Side-chain variants of an antibody Fv against a HEPN domain-containing protein

The target, a HEPN domain-containing protein from Morganellaceae: MADFYLQLRTNSMTLKNLETHEEYTAEGEFSSSRLIIGDFYVAQSLLVQLIDAMKLNVRLPLTTHHRIVIQALEKNEGGLSPVEVRLLEEITVAAFNHKLKKVIVSHDELPMPQRQAEELLENN

The starting Fv: VH: EVQLVQSGAEVKKPGESLKISCKGSGYTFSIIFLGWVRQMPGKGLEWMGIIQLISGITRYSPSFQGQVTISADKSITTAYLQWSSLKASDTAMYYCARGLLGLYFDYWGQGTLVTVSS VL: DIVMTQTPLSSPVTLGQPASISCRSSQSLMFLPNRYKLSWLQQRPGQPPRLLIYDSYNRASGVPDRFSGSGAGTDFTLKISRVEAEDVGVYYCMQSLQQTKTFGGGTKVEIK

Here is the predicted structure of the unmutated complex.
């Protein structure tokens, strides 16, 4: 089991492993003018690429279940709507092939330090 | 307000082709999935498949794979269900439904009755 | 595909009395701990289906609180605390855990 932190910006996402400090960023046309996620399949595919870059092997039957914090750092004025929260959860669970046991969506506006992200995963 | 308006009832003969439509309105078009559900006379609901309007990507129930074609025209927010050659067993009510990500069918069209008889 | 089995097939109920509908899945519908991808739909006579409950227990917008959902794993229940005339119809469970969605066979609620 490992802890991850996914940061979303307009058409860009960064996946960080909170234990190893390994991180990868990928870009793709997944945002719209109004929404951080406009195209579900583009966003999901991009996250799969990041997961593959980390060599997590989530498609293997016995792969361990992980925990993740997700944060939209752009197009988030006033916090994310319930629809947007569910969208982020579904994209993320699908990309990890259901190898997650905890998914937290943060409404914070600023990037979180590692300790803060780990505290969200521990306390929720 | 979200609305799904389906094309009108159809009476067809076996072997004929048919394309029915479902037009959505009142929501953002960037994350819309439209699904098709069959209800045979006096029977329950059967999930046929879904399409994401923006990408055109479809997913079919195994029972309907190769039996029908689901397509979309995202410029008019419309999904289609199409048969190349109707059978009498295709006689049913066909509903379209909007599901957030294909998960919940929270909005339903009024249904299109398709009758296929000699 | 996940097989969904509903009981009873028919539930005649006196107005004002409770009704309880069971749905069982052939495998767990767990999406995340304490979150199950099971929905309940209502189809009144001559009408399209209507979403009542999603994620096992959440009422959809505009659904009266006399409808409640419960259950976990493979066993789920829809309860109507006091049946009203407008509640007549067929109730379906549906799983949405997999890409291929499947429905239960339906339970007819009718006034006796």
């Amino acid at each position: 089991m490992a802890d991850f932190y996914l940061q979303l910006r307009t058409n860009s996402m960064t996946l960080k492993n909170l234990e190893t400090h390994e991180e990868y960023t990928a870009e793709g046309e997944f945002s719209s003018s109004r929404l951080i996620i406009g195209d579900f399949y583009v966003a999901q595919s991009l996250l799969v690429q990041l997961i593959d870059a980390m060599k997590l092997n989530v498609r293997l039957p016995l792969t361990t279940h992980h925990r993740i914090v997700i944060q939209a750092l752009e197009k988030n004025e006033g916090g994310l709507s319930p629809v947007e929260v569910r969208l982020l959860e579904e994209i993320t669970v699908a990309a990890f092939n259901h190898k997650l046991k905890k998914v937290i969506v943060s409404h914070d506006e600023l990037p979180m330090p590692q300790r803060q992200a780990e505290e969200l995963l521990e306390n929720n | 307000e979200v609305q799904l308006v389906q094309s009108g009832a159809e009476v067809k003969k076996p072997g004929e082709s048919l394309k029915i439509s479902c037009k959505g309105s009142g929501y953002t078009f960037s994350i819309i999935f439209l699904g098709w559900v069959r209800q045979m006379p006096g029977k329950g609901l059967e999930w046929m498949g879904i399409i994401q309007l923006i990408s055109g990507i479809t997913r079919y129930s195994p029972s309907f794979q190769g039996q029908v074609t689901i397509s979309a025209d995202k410029s008019i927010t419309t999904a289609y269900l199409q048969w190349s050659s109707l059978k009498a067993s295709d006689t049913a009510m066909y509903y379209c439904a909007r599901g957030l990500l294909g998960l919940y069918f929270d909005y339903w069209g009024q249904g299109t009755l398709v009758t296929v008889s000699s | 595909d996940i097989v969904m089995t509903q009981t009873p097939l028919s539930s005649p109920v006196t107005l004002g009395q409770p009704a309880s509908i069971s749905c069982r899945s052939s495998q767990s519908l767990m999406f995340l701990p304490n979150r199950y991808k099971l929905s309940w739909l209502q189809q009144r006579p001559g009408q399209p289906p209507r979403l009542l409950i999603y994620d096992s227990y959440n009422r959809a917008s505009g659904v009266p609180d006399r409808f409640s959902g419960s259950g976990a794993g493979t066993d789920f229940t829809l309860k109507i605390s006091r049946v009203e005339a407008e509640d007549v119809g067929v109730y379906y469970c549906m799983q949405s855990l997999q890409q291929t969605k499947t429905f239960g066979g339906g339970t007819k609620v009718e006034i006796k």

The site combined helical target residues (Phe40, Tyr41 and a stretch from Val83 to Val93) with loops around Gly38 and His98 and a strand bearing Val103. Its nonpolar surface was interrupted by charged residues, including Arg86, Glu89 and Glu90. All structures here were modelled, and every statement about binding came from a computed assessment of the interface rather than a measurement.

Each candidate was made from, and compared with, the parent sequence, meaning the best design up to that point. Binder residues are labelled heavy-chain or light-chain and numbered sequentially along each chain.

1. Heavy-chain Gln52→Val altered a CDR-H2 residue that lay against target Tyr41. The mutation was predicted to be deleterious and was dropped. No reliable pose emerged, but the short, branched valine may have lacked the reach or polarity that glutamine offered.

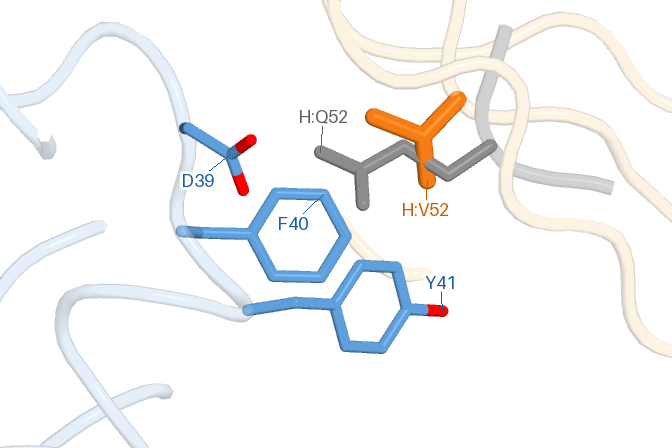
Heavy-chain Gln52→Val, with the old side chain in gray, the new one in orange, and target Asp39, Phe40 and Tyr41 in blue. Only one of the repeated predictions is pictured each time, with dashes for its possible hydrogen bonds; some don't hold up in repeat predictions, and the text doesn't count them.

2. Heavy-chain Phe33→Leu replaced a CDR-H1 ring that contacted target Phe40 and Tyr41. This candidate was a poorer predicted binder. Leucine kept only the Phe40 contact, and heavy-chain Leu103 lost touch with target Glu90. A broad ring probably covered the two target aromatics better.

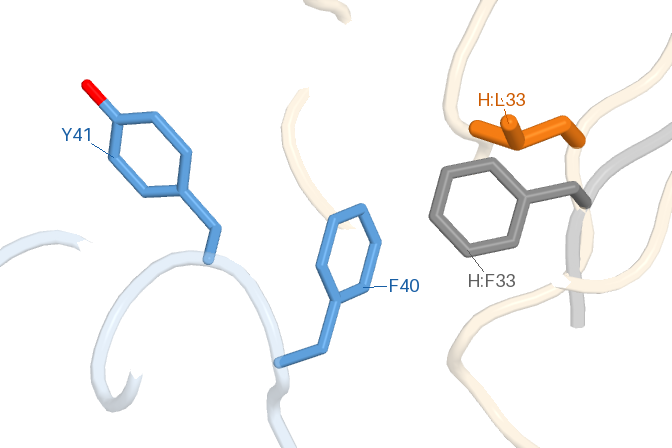
Heavy-chain Phe33→Leu with target Phe40 and Tyr41.

3. Light-chain Phe31→Leu + Tyr54→Asn changed a CDR-L1 ring resting on target Glu90, Val93 and His98, and a framework residue that grazed Arg86. The predicted effect was strongly negative. The complex could not be modelled with confidence. Losing the more extensively engaged ring was a plausible cause, but neither mutation was tested alone.

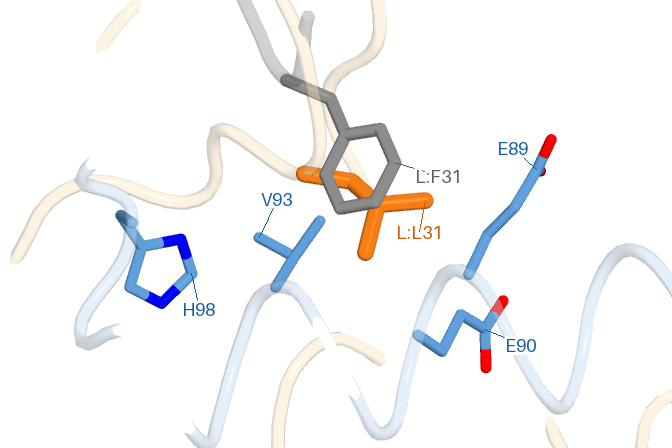
Light-chain Phe31→Leu with target Glu89, Glu90, Val93 and His98.

4. Light-chain Leu32→Ser affected a CDR-L1 residue nestled against target Val93, Leu100 and Val103. It was computed to be highly unfavorable. There was no dependable structure to inspect, though a small polar serine would presumably have left this hydrophobic patch poorly covered.

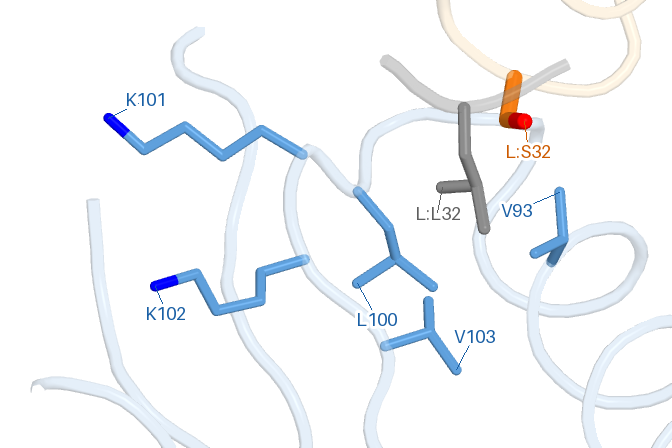
Light-chain Leu32→Ser with target Val93, Leu100 and Val103.

5. Heavy-chain Leu103→Tyr enlarged a CDR-H3 residue that touched target Glu90. The mutation was predicted to be neutral, so the parent sequence stood. Tyrosine maintained that contact, and heavy-chain Ile31 gained one with target Ile37. The position apparently had room for a ring, although this one brought no net gain.

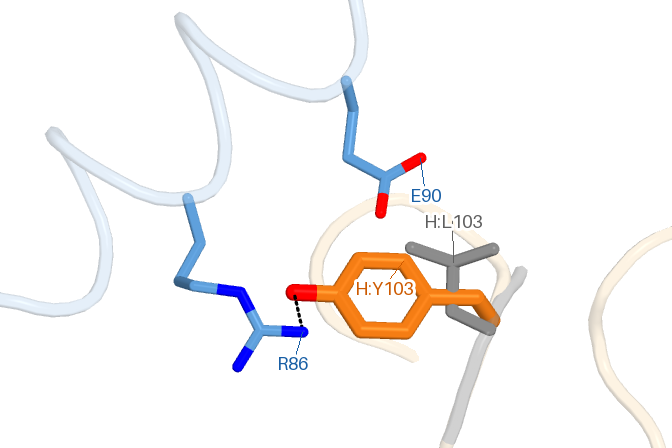
Heavy-chain Leu103→Tyr with target Arg86 and Glu90.

6. Heavy-chain Ser30→Thr + light-chain Phe31→Leu involved a serine that just reached target Leu35 and the ring lying on Glu90, Val93 and His98. The result was a much poorer predicted binder, with no trustworthy pose. Sharing the light-chain mutation with candidate 3 strengthened the suspicion that the ring mattered, without isolating its effect.

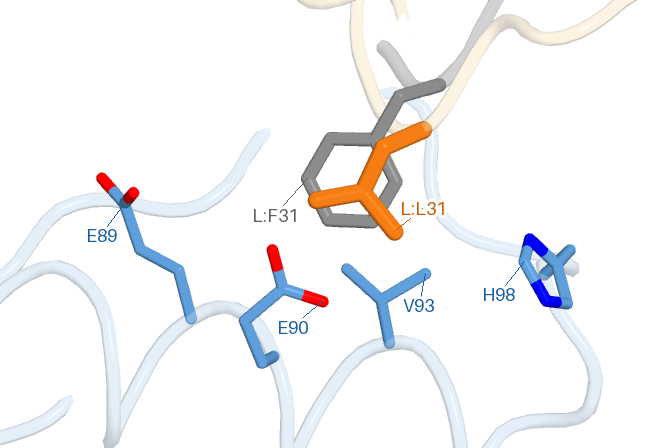
Light-chain Phe31→Leu in candidate 6, with target Glu89, Glu90, Val93 and His98.

7. Heavy-chain Ile31→Lys put a charge on a CDR-H1 position that brushed target Ile37 and Val83. It was predicted to be severely deleterious. The binding geometry was uncertain, but placing a charge among nonpolar neighbors may have carried a desolvation cost. Light contact did not mean that a position was free to vary.

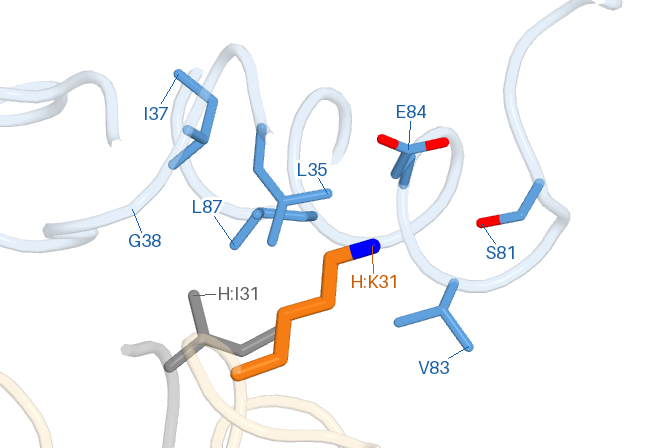
Heavy-chain Ile31→Lys with target Leu35, Ile37, Val83 and Leu87.

8. Heavy-chain Ile57→Gly removed a CDR-H2 side chain that leaned on target Tyr41. The predicted effect was positive, and this candidate became the parent sequence. Glycine hardly reached Tyr41, while heavy-chain Ser55 now met target Asp39. Less bulk or greater backbone freedom may have let the loop settle differently.

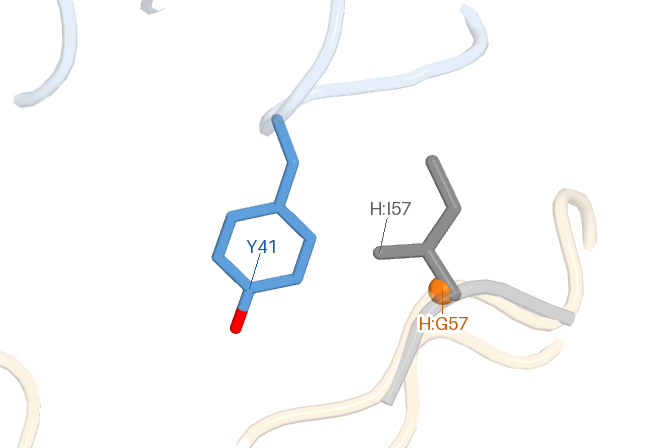
Heavy-chain Ile57→Gly near target Tyr41, with the old binder overlaid on the new pose.

9. Heavy-chain Leu101→Ile moved the branch point of a CDR-H3 side chain that, in the new parent sequence, contacted target Leu87. The change was computed to be neutral and was not kept. Isoleucine reached Phe40 and Glu90 as well as Leu87. Either aliphatic shape seemed adequate, and the extra contacts gave no predicted advantage.

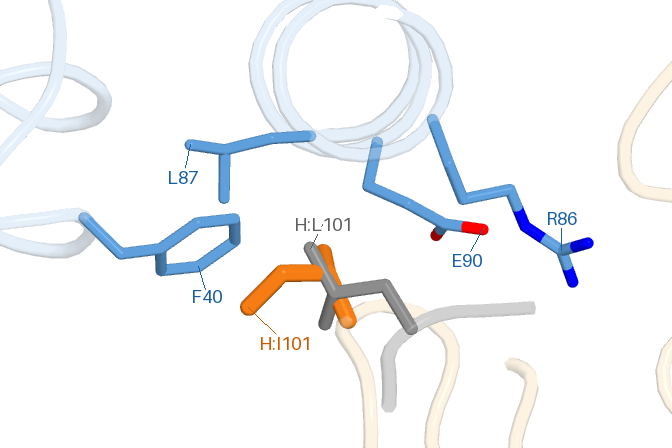
Heavy-chain Leu101→Ile with target Phe40, Arg86, Leu87 and Glu90.

10. Light-chain Leu32→Phe introduced a ring where leucine met target Val93, Leu100 and Val103. This candidate was a far poorer predicted binder and could not be placed reliably on the target. Together with the serine result, it suggested that the patch required a particular size and shape as well as hydrophobicity.

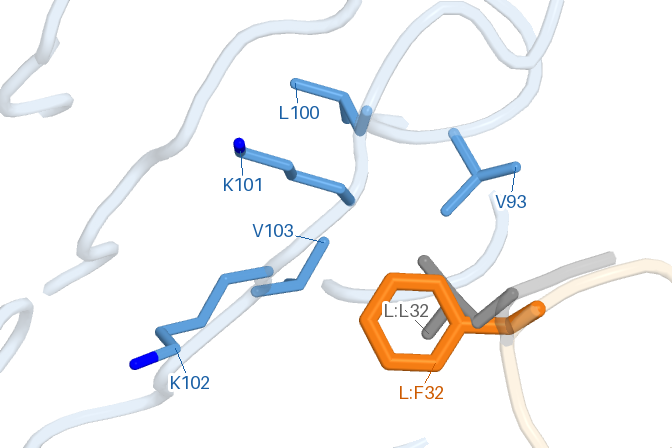
Light-chain Leu32→Phe with target Val93, Leu100 and Val103.

11. Light-chain Arg35→Tyr replaced a CDR-L1 residue that formed a salt bridge with target Glu89 while sitting near the like-charged Arg86. The mutation was computed to be unfavorable. Tyrosine hydrogen-bonded to Arg86, which heavy-chain Leu103 also now touched, and light-chain Leu32 lost contact with target Val93. The salt bridge was probably worth more than the new bond and any relief of repulsion.

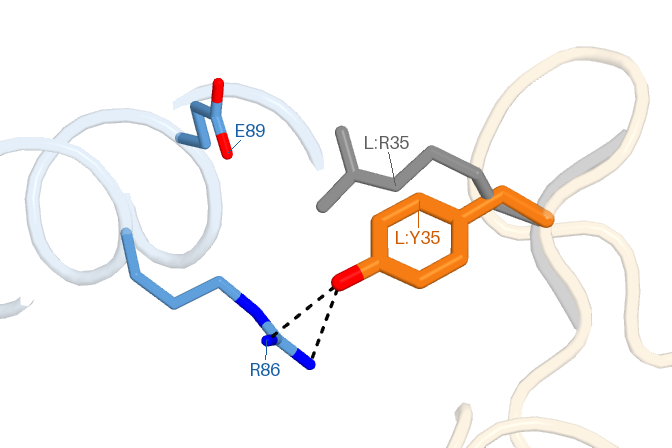
Light-chain Arg35→Tyr with target Arg86 and Glu89.

12. Heavy-chain Ser55→Phe enlarged the CDR-H2 residue lying against target Asp39. It was predicted to be beneficial and was carried forward. The ring covered both Gly38 and Asp39, plausibly because glycine left the backbone accessible to a flat side chain.

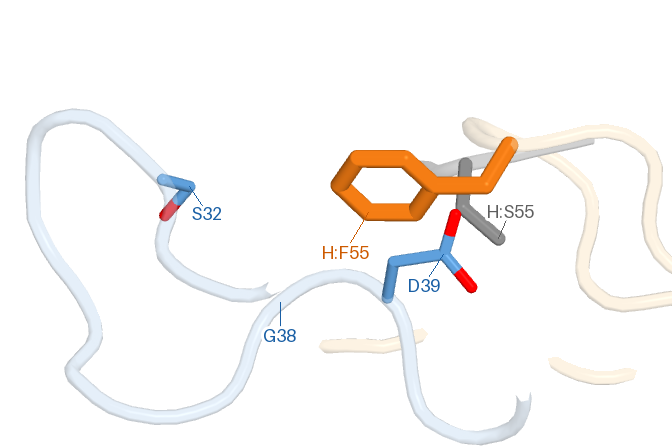
Heavy-chain Ser55→Phe with target Ser32, Gly38 and Asp39.

13. Light-chain Arg35→Met substituted a flexible, uncharged side chain for the arginine paired with target Glu89 and close to Arg86. The predicted effect was negative. Methionine only skimmed Arg86, and heavy-chain Leu101 lost its contacts with target Phe40 and Glu90. Two unlike neutral replacements had now pointed toward the value of the salt bridge.

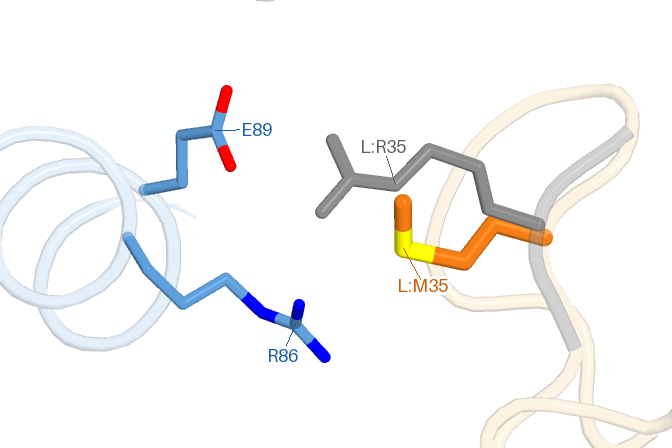
Light-chain Arg35→Met with target Arg86 and Glu89.

14. Heavy-chain Leu103→Phe + light-chain Gln98→Phe changed the leucine beside target Glu90 and a CDR-L3 glutamine with no consistent target contact. The pair was computed to be favorable and entered the parent sequence. Heavy-chain Phe103 spanned target Phe40 and Glu90, and light-chain Phe98 met target His98, although heavy-chain Leu101 lost its Phe40 contact. Added aromatic packing was a likely reason, but the credit could not be assigned to either ring.

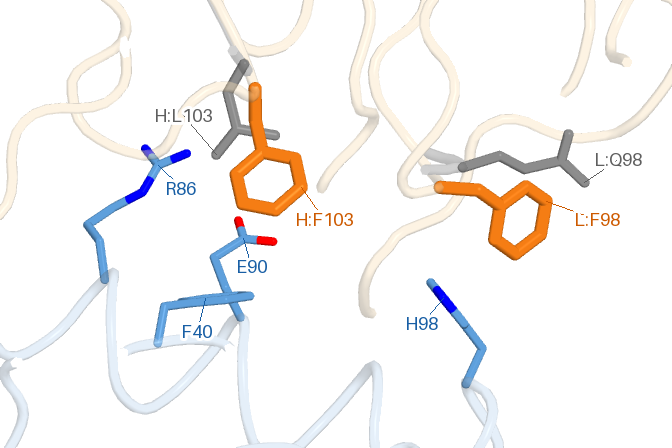
Heavy-chain Leu103→Phe + light-chain Gln98→Phe with target Phe40, Arg86, Glu90 and His98.

15. Heavy-chain Ile31→Met + Phe55→Asn altered the isoleucine now resting on target Val83 and the ring over Gly38 and Asp39. The combination was predicted to be strongly deleterious and was discarded. Methionine contacted target Gly38 and Leu87 instead, while asparagine touched and hydrogen-bonded to Asp39. Heavy-chain Gln52 lost a hydrogen bond to the backbone of target Phe40. Either mutation, or both, could have disturbed the fit.

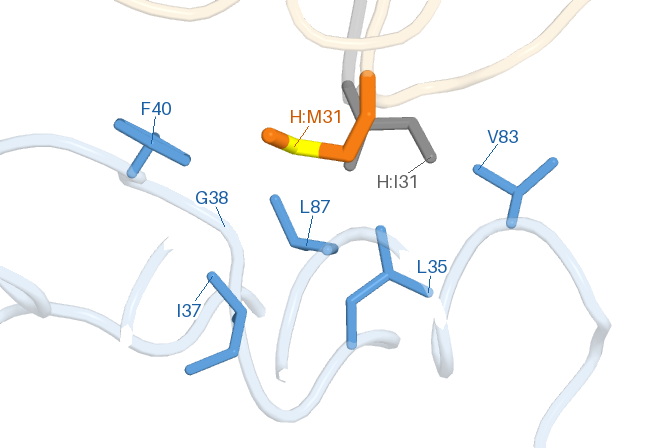
Heavy-chain Ile31→Met with target Ile37, Gly38, Val83 and Leu87.

The best design was candidate 14, a far better predicted binder than the start, with a confidently modelled interface. It carried heavy-chain Ser55→Phe + Ile57→Gly + Leu103→Phe and light-chain Gln98→Phe.

Its sequence: VH: EVQLVQSGAEVKKPGESLKISCKGSGYTFSIIFLGWVRQMPGKGLEWMGIIQLIFGGTRYSPSFQGQVTISADKSITTAYLQWSSLKASDTAMYYCARGLLGFYFDYWGQGTLVTVSS VL: DIVMTQTPLSSPVTLGQPASISCRSSQSLMFLPNRYKLSWLQQRPGQPPRLLIYDSYNRASGVPDRFSGSGAGTDFTLKISRVEAEDVGVYYCMQSLFQTKTFGGGTKVEIK

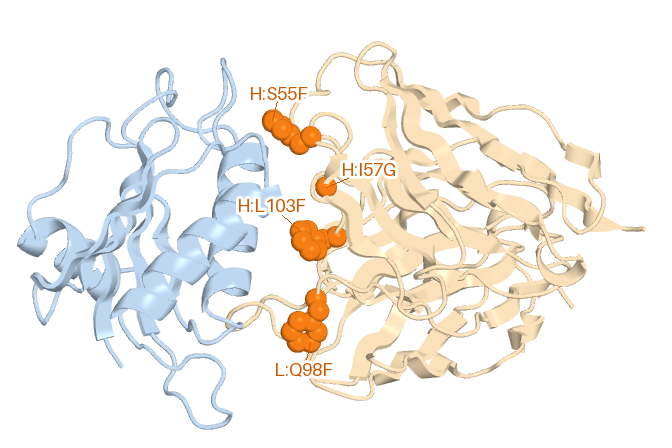
The final complex, with the target in pale blue, the binder in pale orange, and side chains that differ from the start as orange spheres.

On the heavy chain, the predictions favored aromatic cover for target Gly38 to Tyr41, supplied by Phe33 and Phe55, along with glycine at position 57. Heavy-chain Gln52 provided hydrogen bonds to the backbone of target Gly38 and Phe40. Aliphatic residues at heavy-chain positions 31, 100 and 101 covered target Val83 and Leu87. Phenylalanines at heavy-chain 103 and light-chain 98 were favored as a pair.

On the light chain, the predictions favored leucine at position 32 against target Val93 and Val103, arginine at 35 opposite Glu89, and probably phenylalanine at 31. Light-chain Lys37 and Asp55 formed modelled salt bridges with target Glu90 and Arg86, respectively, but were never varied. The predictions argued against a much smaller or bulkier residue at light-chain 32, removing the charge at light-chain 35, and placing lysine at heavy-chain 31, leucine at heavy-chain 33 or valine at heavy-chain 52.